User: The target is a histidine kinase/HSP90-like ATPase domain-containing protein from Pseudomonadota.

Target sequence: MRQELELVRAYLELMHMRMPDRLQFDLQADEAALALRCPPMTLLSLVENAVRHGIDPSEEGGRIDVHVRVQDGRCRAEVSDTGVGLQRAGDGPGTGLATLRERLQLVFGGDAKLNLAVLVPHGVRAELDFPAQASPA

Starting binder: PPRFKSKEEQDRYFEKLIDLLKAGKAGSKEFEEVLDILPRKGSPEYRKKSRRIKAFIKKLRAQQ

Predicted complex (target, then binder):
Amino acid sequence: MRQELELVRAYLELMHMRMPDRLQFDLQADEAALALRCPPMTLLSLVENAVRHGIDPSEEGGRIDVHVRVQDGRCRAEVSDTGVGLQRAGDGPGTGLATLRERLQLVFGGDAKLNLAVLVPHGVRAELDFPAQASPA
Amino acid sequence: PPRFKSKEEQDRYFEKLIDLLKAGKAGSKEFEEVLDILPRKGSPEYRKKSRRIKAFIKKLRAQQ
């Protein structure tokens, strides 16, 4: 998880550099999450979707919040954006998320959940919930 | 070095950096060379942000 969060931070810093007036972000993670097993590109896929489908289409831009918590033997990662939301059904993140769901199945054997919700007045929240397992290395 | 001619040209450098991140090449010589183009061809504000990203990646690599 530590490396995944650091990759996400590097990505968001690059995107903030690209659009400093259109993107704000915050990244908060429980210390207990840092040593947890997380498939590579898991959080980065969610964050990239938030940028490409939420913020990039938004003329005013928006905010991305990444929150990772550990509770009751579970890790819950939330990526929220205040962008345009899922209003473009034909431009949906389904292809990238389908690949992520397959990787989660391989690693956690169906014990991971990925849910998306449309936010009011606009935006998306992606919620990932998986077993809190220590990384073998 | 010539300045960026368009937003599309500038965005191509950011896409290259993203591809390198995804390939596990953050902090590689290739990554830093592309990252250094941004302050040379772009706005002066890129200098501060490029230094911040480099410092962050250097710290990440030192923990390995």
């Amino acid at each position: 998880m530590r490396q995944e969060l650091e990759l996400v931070r590097a990505y968001l810093e690059l995107m903030h550099m690209r659009m400093p007036d259109r993107l704000q972000f915050d990244l908060q993670a429980d210390e207990a999450a840092l040593a947890l097993r997380c498939p590579p590109m898991t959080l980065l896929s969610l964050v990239e979707n938030a940028v490409r489908h939420g913020i990039d289409p938004s003329e005013e831009g928006g905010r991305i919040d990444v929150h990772v918590r550990v509770q009751d033997g579970r890790c819950r990662a939330e990526v929220s954006d205040t962008g345009v939301g899922l209003q473009r059904a034909g431009d949906g993140p389904g292809t990238g998320l389908a690949t992520l769901r397959e990787r989660l199945q391989l690693v956690f054997g169906g014990d991971a959940k990925l849910n998306l919700a449309v936010l009011v007045p606009h935006g998306v929240r992606a919620e990932l919930d998986f077993p809190a397992q220590a990384s073998p290395a | 070095p010539p300045r960026f001619k368009s937003k599309e040209e500038q965005d191509r450098y950011f896409e290259k950096l993203i591809d390198l991140l995804k390939a596990g090449k953050a902090g590689s010589k290739e990554f830093e060379e592309v990252l250094d183009i941004l302050p040379r061809k772009g706005s002066p504000e890129y200098r501060k942000k490029s230094r911040r990203i480099k410092a962050f990646i250097k710290k990440l690599r030192a923990q390995q």

Expert: All structures and binding changes here come from a model's prediction of each variant's interface, not from measurement.

User: What happens when the binder takes phenylalanine 14 to threonine and lysine 22 to tyrosine?

Expert: Phe14 rests against the target's Met17 and Arg18, and Lys22 forms a salt bridge with its Glu48. The pair ranks far worse. The binder can no longer be placed reliably, perhaps because it loses both a hydrophobic anchor and a charge pair.

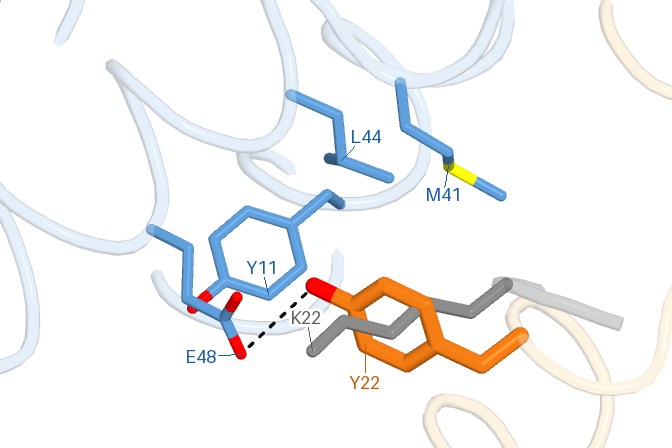
Lysine 22 to tyrosine, old side chain gray and new orange, with target Tyr11, Met41, Leu44 and Glu48 in blue. Only one of the repeated predictions is pictured each time, with dashes for its possible hydrogen bonds; only those that persist from model to model count as bonds in the text.

User: What about aspartate 11 to tyrosine with lysine 49 to tyrosine?

Expert: Asp11 grazes target Arg18, while Lys49 lies against target Met17. This is a large predicted loss. Tyr11 leans on Arg18 and Tyr49 adds target His16, but the binder shifts and its Glu15 loses a salt bridge. The rings may be too bulky.

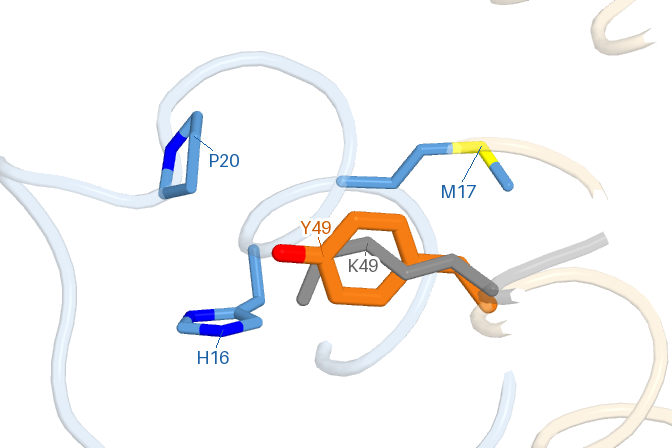
Lysine 49 to tyrosine, beside target His16, Met17 and Pro20.

User: And glutamate 15 to aspartate with phenylalanine 56 to tyrosine?

Expert: Glu15 pairs with the target's Arg52, and Phe56 covers its Glu6, Arg9 and Ala10. The variant ranks better and becomes the incumbent, the design that further mutations build on. Asp15 bridges to target Arg18 instead, Tyr56 trades Glu6 for target Glu13, and binder Lys59 picks up Glu6. Either mutation could be improving the fit.

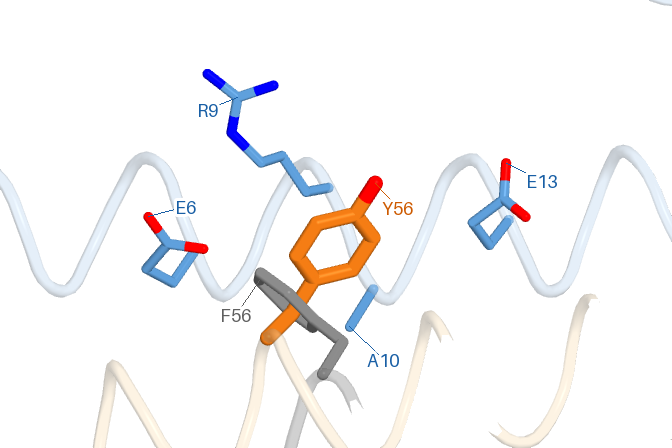
Phenylalanine 56 to tyrosine, with target Glu6, Arg9, Ala10 and Glu13.

User: Aspartate 11 to glutamine and tyrosine 46 to leucine?

Expert: Asp11 skims target Arg18, and Tyr46 sits against target Met17. The mutations are predicted to impair binding sharply. Both new residues keep those partners, but binder Tyr56 leaves target Ala10. Methionine often favors aromatic neighbors, so the ring may be missed.

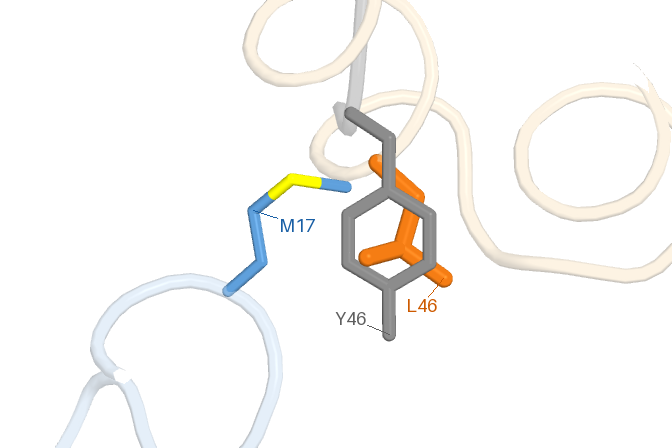
Tyrosine 46 to leucine, next to target Met17.

User: How about lysine 49 to arginine with isoleucine 53 to glutamate?

Expert: Lys49 touches the target's His16 and Met17, and Ile53 its Glu13 and Leu14. The trial ranks far worse, with no dependable bound arrangement. A negative charge between Glu13 and the nonpolar Leu14 is a plausible cause.

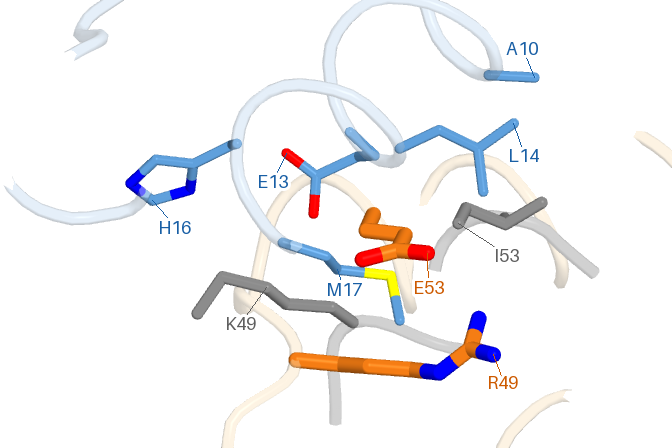
Isoleucine 53 to glutamate and lysine 49 to arginine, overlaid on the earlier pose, with target Glu13, Leu14, His16 and Met17.

User: Leucine 38 to lysine and tyrosine 56 to phenylalanine?

Expert: Leu38 meets the target's Met17, and Tyr56 spans its Arg9, Ala10 and Glu13. A large predicted loss follows. Lys38 finds no stable partner and Phe56 retains only Glu13, so thinner packing at either site may be responsible.

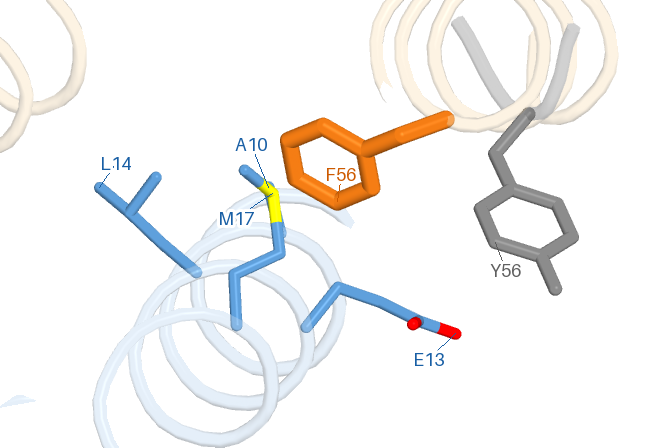
Tyrosine 56 to phenylalanine near target Ala10 and Glu13, with the old binder overlaid on the new pose.

User: What of isoleucine 53 to alanine with lysine 59 to phenylalanine?

Expert: Ile53 contacts the target's Glu13 and Leu14, and Lys59 its Glu6. This ranks far below the incumbent. Ala53 touches only target Met17, and Phe59 makes no lasting contact. Alanine is probably too small, and phenylalanine cannot complement a glutamate's charge.

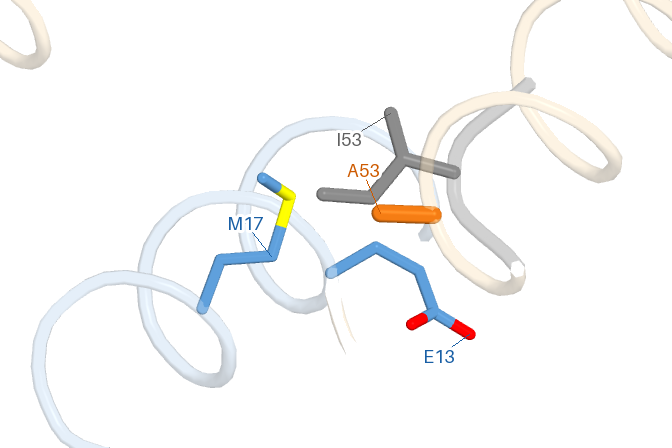
Isoleucine 53 to alanine near target Glu13 and Met17, with the old binder overlaid on the new pose.

User: Aspartate 11 to asparagine and isoleucine 53 to valine?

Expert: Asp11 only brushes target Arg18, and Ile53 lies on target Glu13 and Leu14. The pair is predicted to improve binding, and both are kept. Their contacts persist, while binder Ile18 gains Leu14 and binder Tyr46 hydrogen-bonds to the backbone of target Met17. Valine, smaller but still nonpolar, may let its neighbors settle closer.

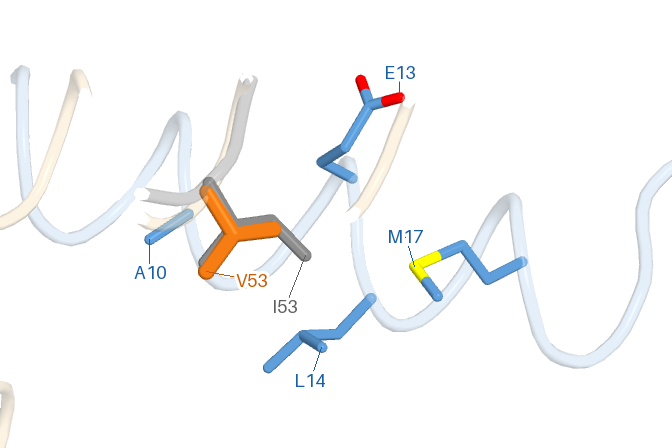
Isoleucine 53 to valine, among target Ala10, Glu13, Leu14 and Met17.

User: And arginine 52 to tyrosine with valine 53 to threonine?

Expert: Binder Arg52 forms a salt bridge with target Glu13, and Val53 touches that residue and target Leu14. The predicted loss is large. Both replacements keep their neighbors, but the salt bridge goes, and threonine's hydroxyl likely suits Leu14 poorly.

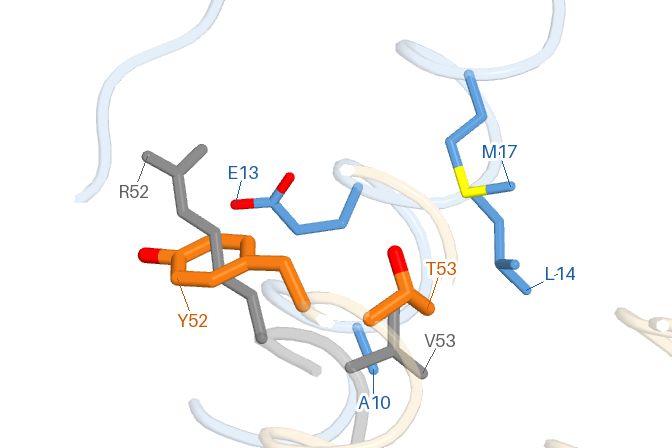
Valine 53 to threonine and arginine 52 to tyrosine, by target Glu13 and Leu14.

User: Phenylalanine 14 to leucine and glutamine 63 to tryptophan?

Expert: Phe14 covers the target's Leu14, Met17 and Arg18, while Gln63 meets its Arg2 and hydrogen-bonds to its Gln3. The variant ranks worse. Trp63 adds target Glu6, but the new leucine misses target Leu14 and may fill the site less well than a ring.

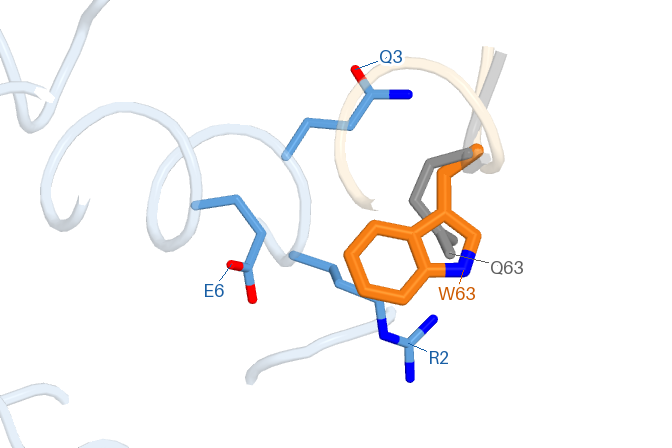
Glutamine 63 to tryptophan, with target Arg2, Gln3 and Glu6.

User: What about leucine 21 to isoleucine with lysine 49 to histidine?

Expert: Leu21 touches the target's Leu7, Tyr11 and Leu14; Lys49 lies along its Glu13 and Met17 and hydrogen-bonds to its His16. This is a predicted gain, giving a new incumbent. Ile21 keeps only Leu7, while His49 holds its packing and hydrogen-bonds to Glu13 instead. That bond may help, though neither mutation is tested alone.

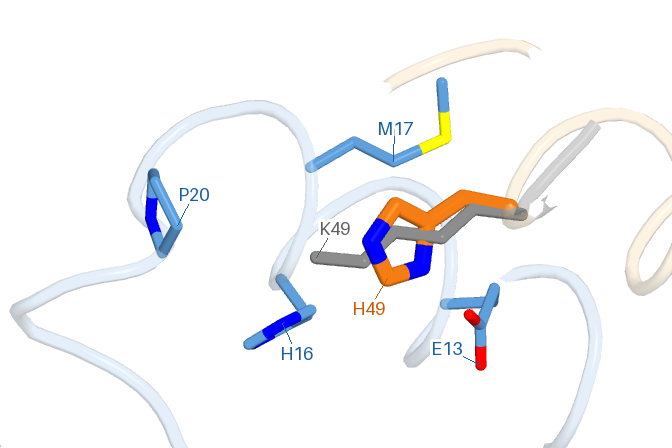
Lysine 49 to histidine, beside target Glu13, His16, Met17 and Pro20.

User: Phenylalanine 14 to tyrosine and isoleucine 57 to methionine?

Expert: Phe14 rests on the target's Met17 and Arg18, and Ile57 on its Ala10. Together the mutations are predicted to impair binding. Tyr14 adds a hydrogen bond to Met17's backbone, but Met57 hardly reaches the target and binder Ile21 loses target Leu7. Looser packing may outweigh the bond.

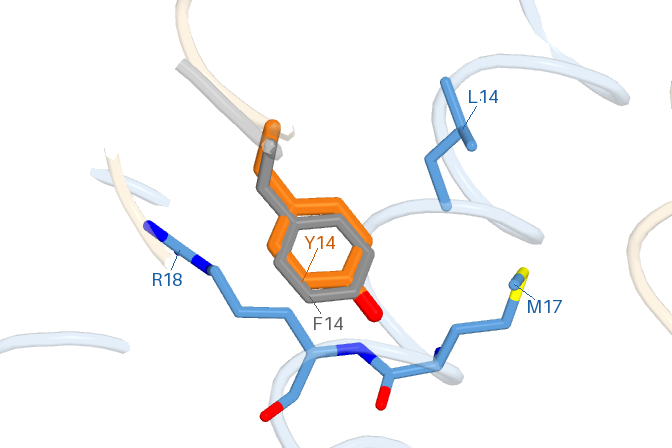
Phenylalanine 14 to tyrosine, against target Leu14, Met17 and Arg18.

User: And phenylalanine 14 to glutamate with arginine 52 to serine?

Expert: Phe14 contacts target Met17 and Arg18, and binder Arg52 pairs with target Glu13. The result ranks far worse, and its placement is uncertain. Removing both a nonpolar ring and a salt bridge probably leaves too little to hold it.

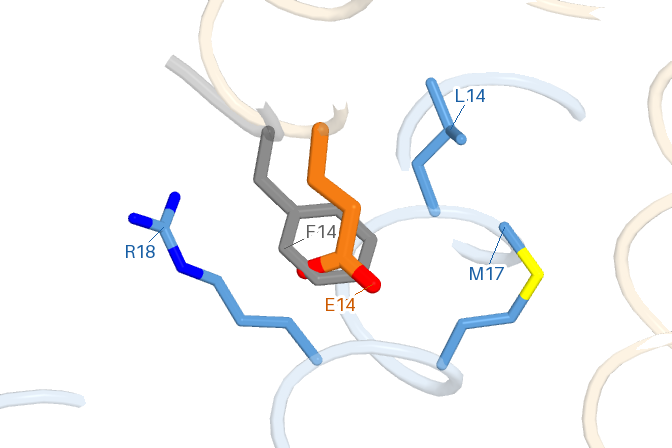
Phenylalanine 14 to glutamate, with target Leu14, Met17 and Arg18.

User: Tyrosine 46 to glutamine and lysine 59 to arginine?

Expert: Tyr46 presses on target Met17 and hydrogen-bonds to its backbone; Lys59 touches target Glu6. Predicted binding is greatly impaired. Arg59 gains a salt bridge to Glu6, which apparently cannot compensate for Gln46 meeting Met17 without the ring or the bond.

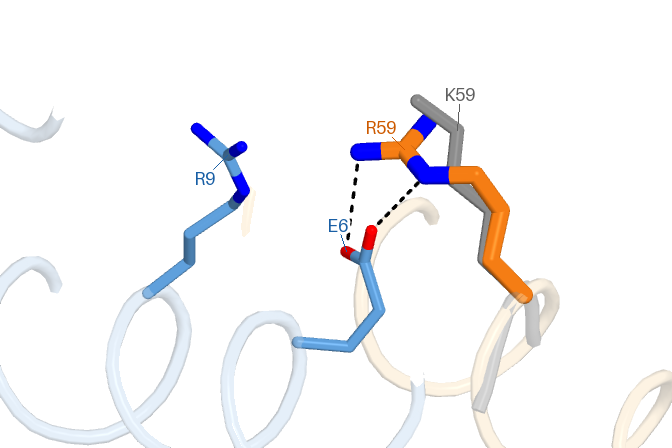
Lysine 59 to arginine, near target Glu6 and Arg9.

User: How does phenylalanine 14 to valine fare with arginine 52 to lysine?

Expert: Phe14 sits on target Met17 and Arg18, and binder Arg52 bridges to target Glu13. The trial ranks worse. Lys52 preserves the bridge, but Val14 swaps Arg18 for target Leu14, and binder Leu38 leaves Met17. Reduced cover around that methionine may be the cost.

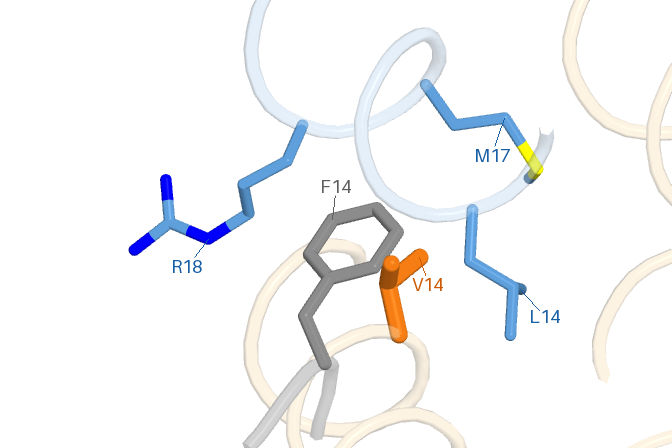
Phenylalanine 14 to valine, beside target Leu14, Met17 and Arg18.

User: Lysine 7 to arginine and lysine 59 to tyrosine?

Expert: Lys7 just grazes target Arg18, and Lys59 lies against target Glu6. They bring a large predicted loss when replaced. Arg7 has no steady partner, while Tyr59 keeps Glu6 and hydrogen-bonds to target Arg2. Binder Gln63 loses a hydrogen bond to target Gln3, but the contacts do not clearly explain so steep a drop.

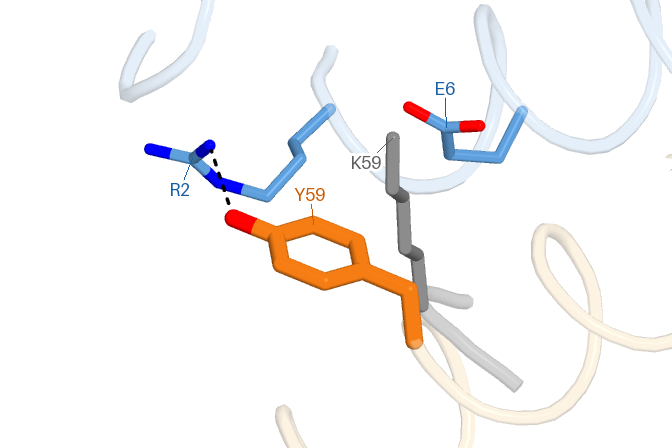
Lysine 59 to tyrosine, with target Arg2 and Glu6.

User: What of isoleucine 18 to methionine with glutamine 64 to tyrosine?

Expert: Ile18 nestles against the target's Tyr11 and Met15, and Gln64 brushes its Gln3. This ranks far worse. Met18 keeps both partners, but Tyr64 has none, and binder Gln63 loses its hydrogen bonds to Gln3. The binder's tail may be loosening.

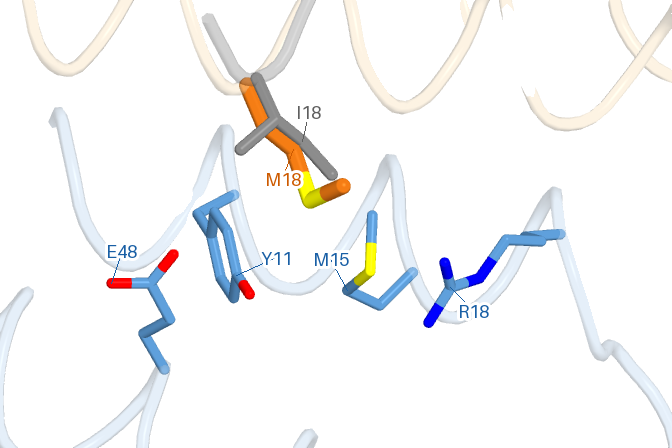
Isoleucine 18 to methionine, among target Tyr11, Met15, Arg18 and Glu48.

User: Histidine 49 to arginine and valine 53 to threonine?

Expert: His49 hydrogen-bonds to the target's Glu13 and touches its Met17; Val53 contacts its Glu13 and Leu14. The pair is predicted to impair binding severely. The binder shifts: Arg49 trades Met17 for target His16, and Thr53 hydrogen-bonds to Glu13 but leaves Leu14. Polar contacts seem a poor substitute for that packing.

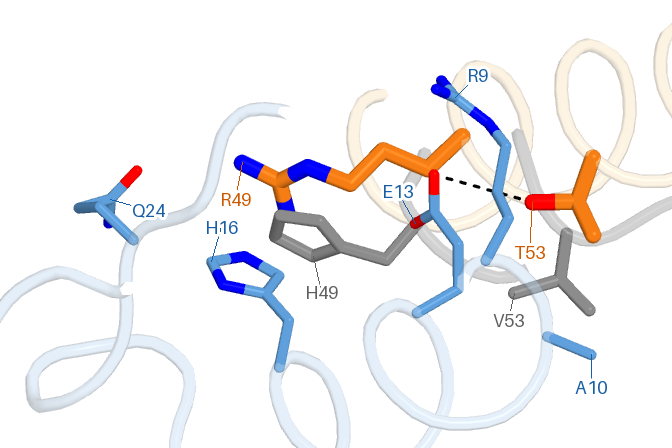
Histidine 49 to arginine and valine 53 to threonine near target Ala10, Glu13 and His16, with the old binder overlaid on the new pose.

User: Which design ranks best overall?

Expert: It is this incumbent: PPRFKSKEEQNRYFDKLIDLIKAGKAGSKEFEEVLDILPRKGSPEYRKHSRRVKAYIKKLRAQQ

It ranks far better than the start, with a confidently predicted interface. It carries aspartate 11 to asparagine, glutamate 15 to aspartate, leucine 21 to isoleucine, lysine 49 to histidine, isoleucine 53 to valine and phenylalanine 56 to tyrosine.

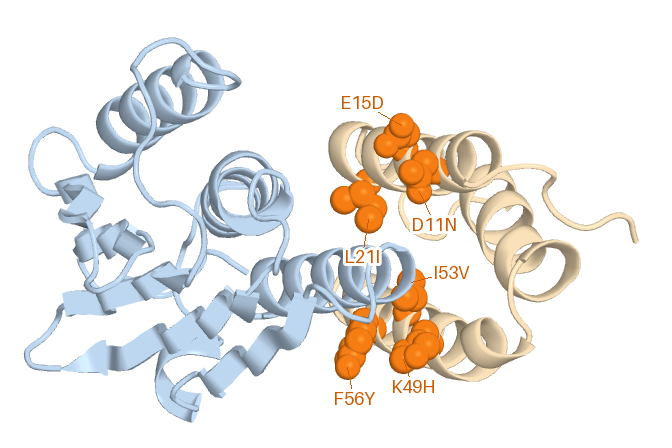
The final complex, target pale blue and binder pale orange, with side chains changed from the start as orange spheres.

User: What does this target want from a binder?

Expert: The predictions favor nonpolar cover along the target helix from Leu7 to Met17. Binder Phe14, Leu38 and Tyr46 surround that methionine, while the binder's aliphatic Leu17, Ile18, Ile21 and Val53 cover target Leu7, Tyr11, Leu14 and Met15, and its Tyr56 and Ile57 cover target Ala10.

Around this core, they favor polar partners: binder His49 and Arg52 for target Glu13, Lys22 for target Glu48, Lys59 for target Glu6, and Gln63 for target Gln3.

On the binder, they disfavor replacing Phe14, removing the ring at 46, putting arginine or tyrosine at 49, making 53 polar or tiny, and placing aromatics at 59. Because the mutations come in pairs, each single-position preference remains an inference.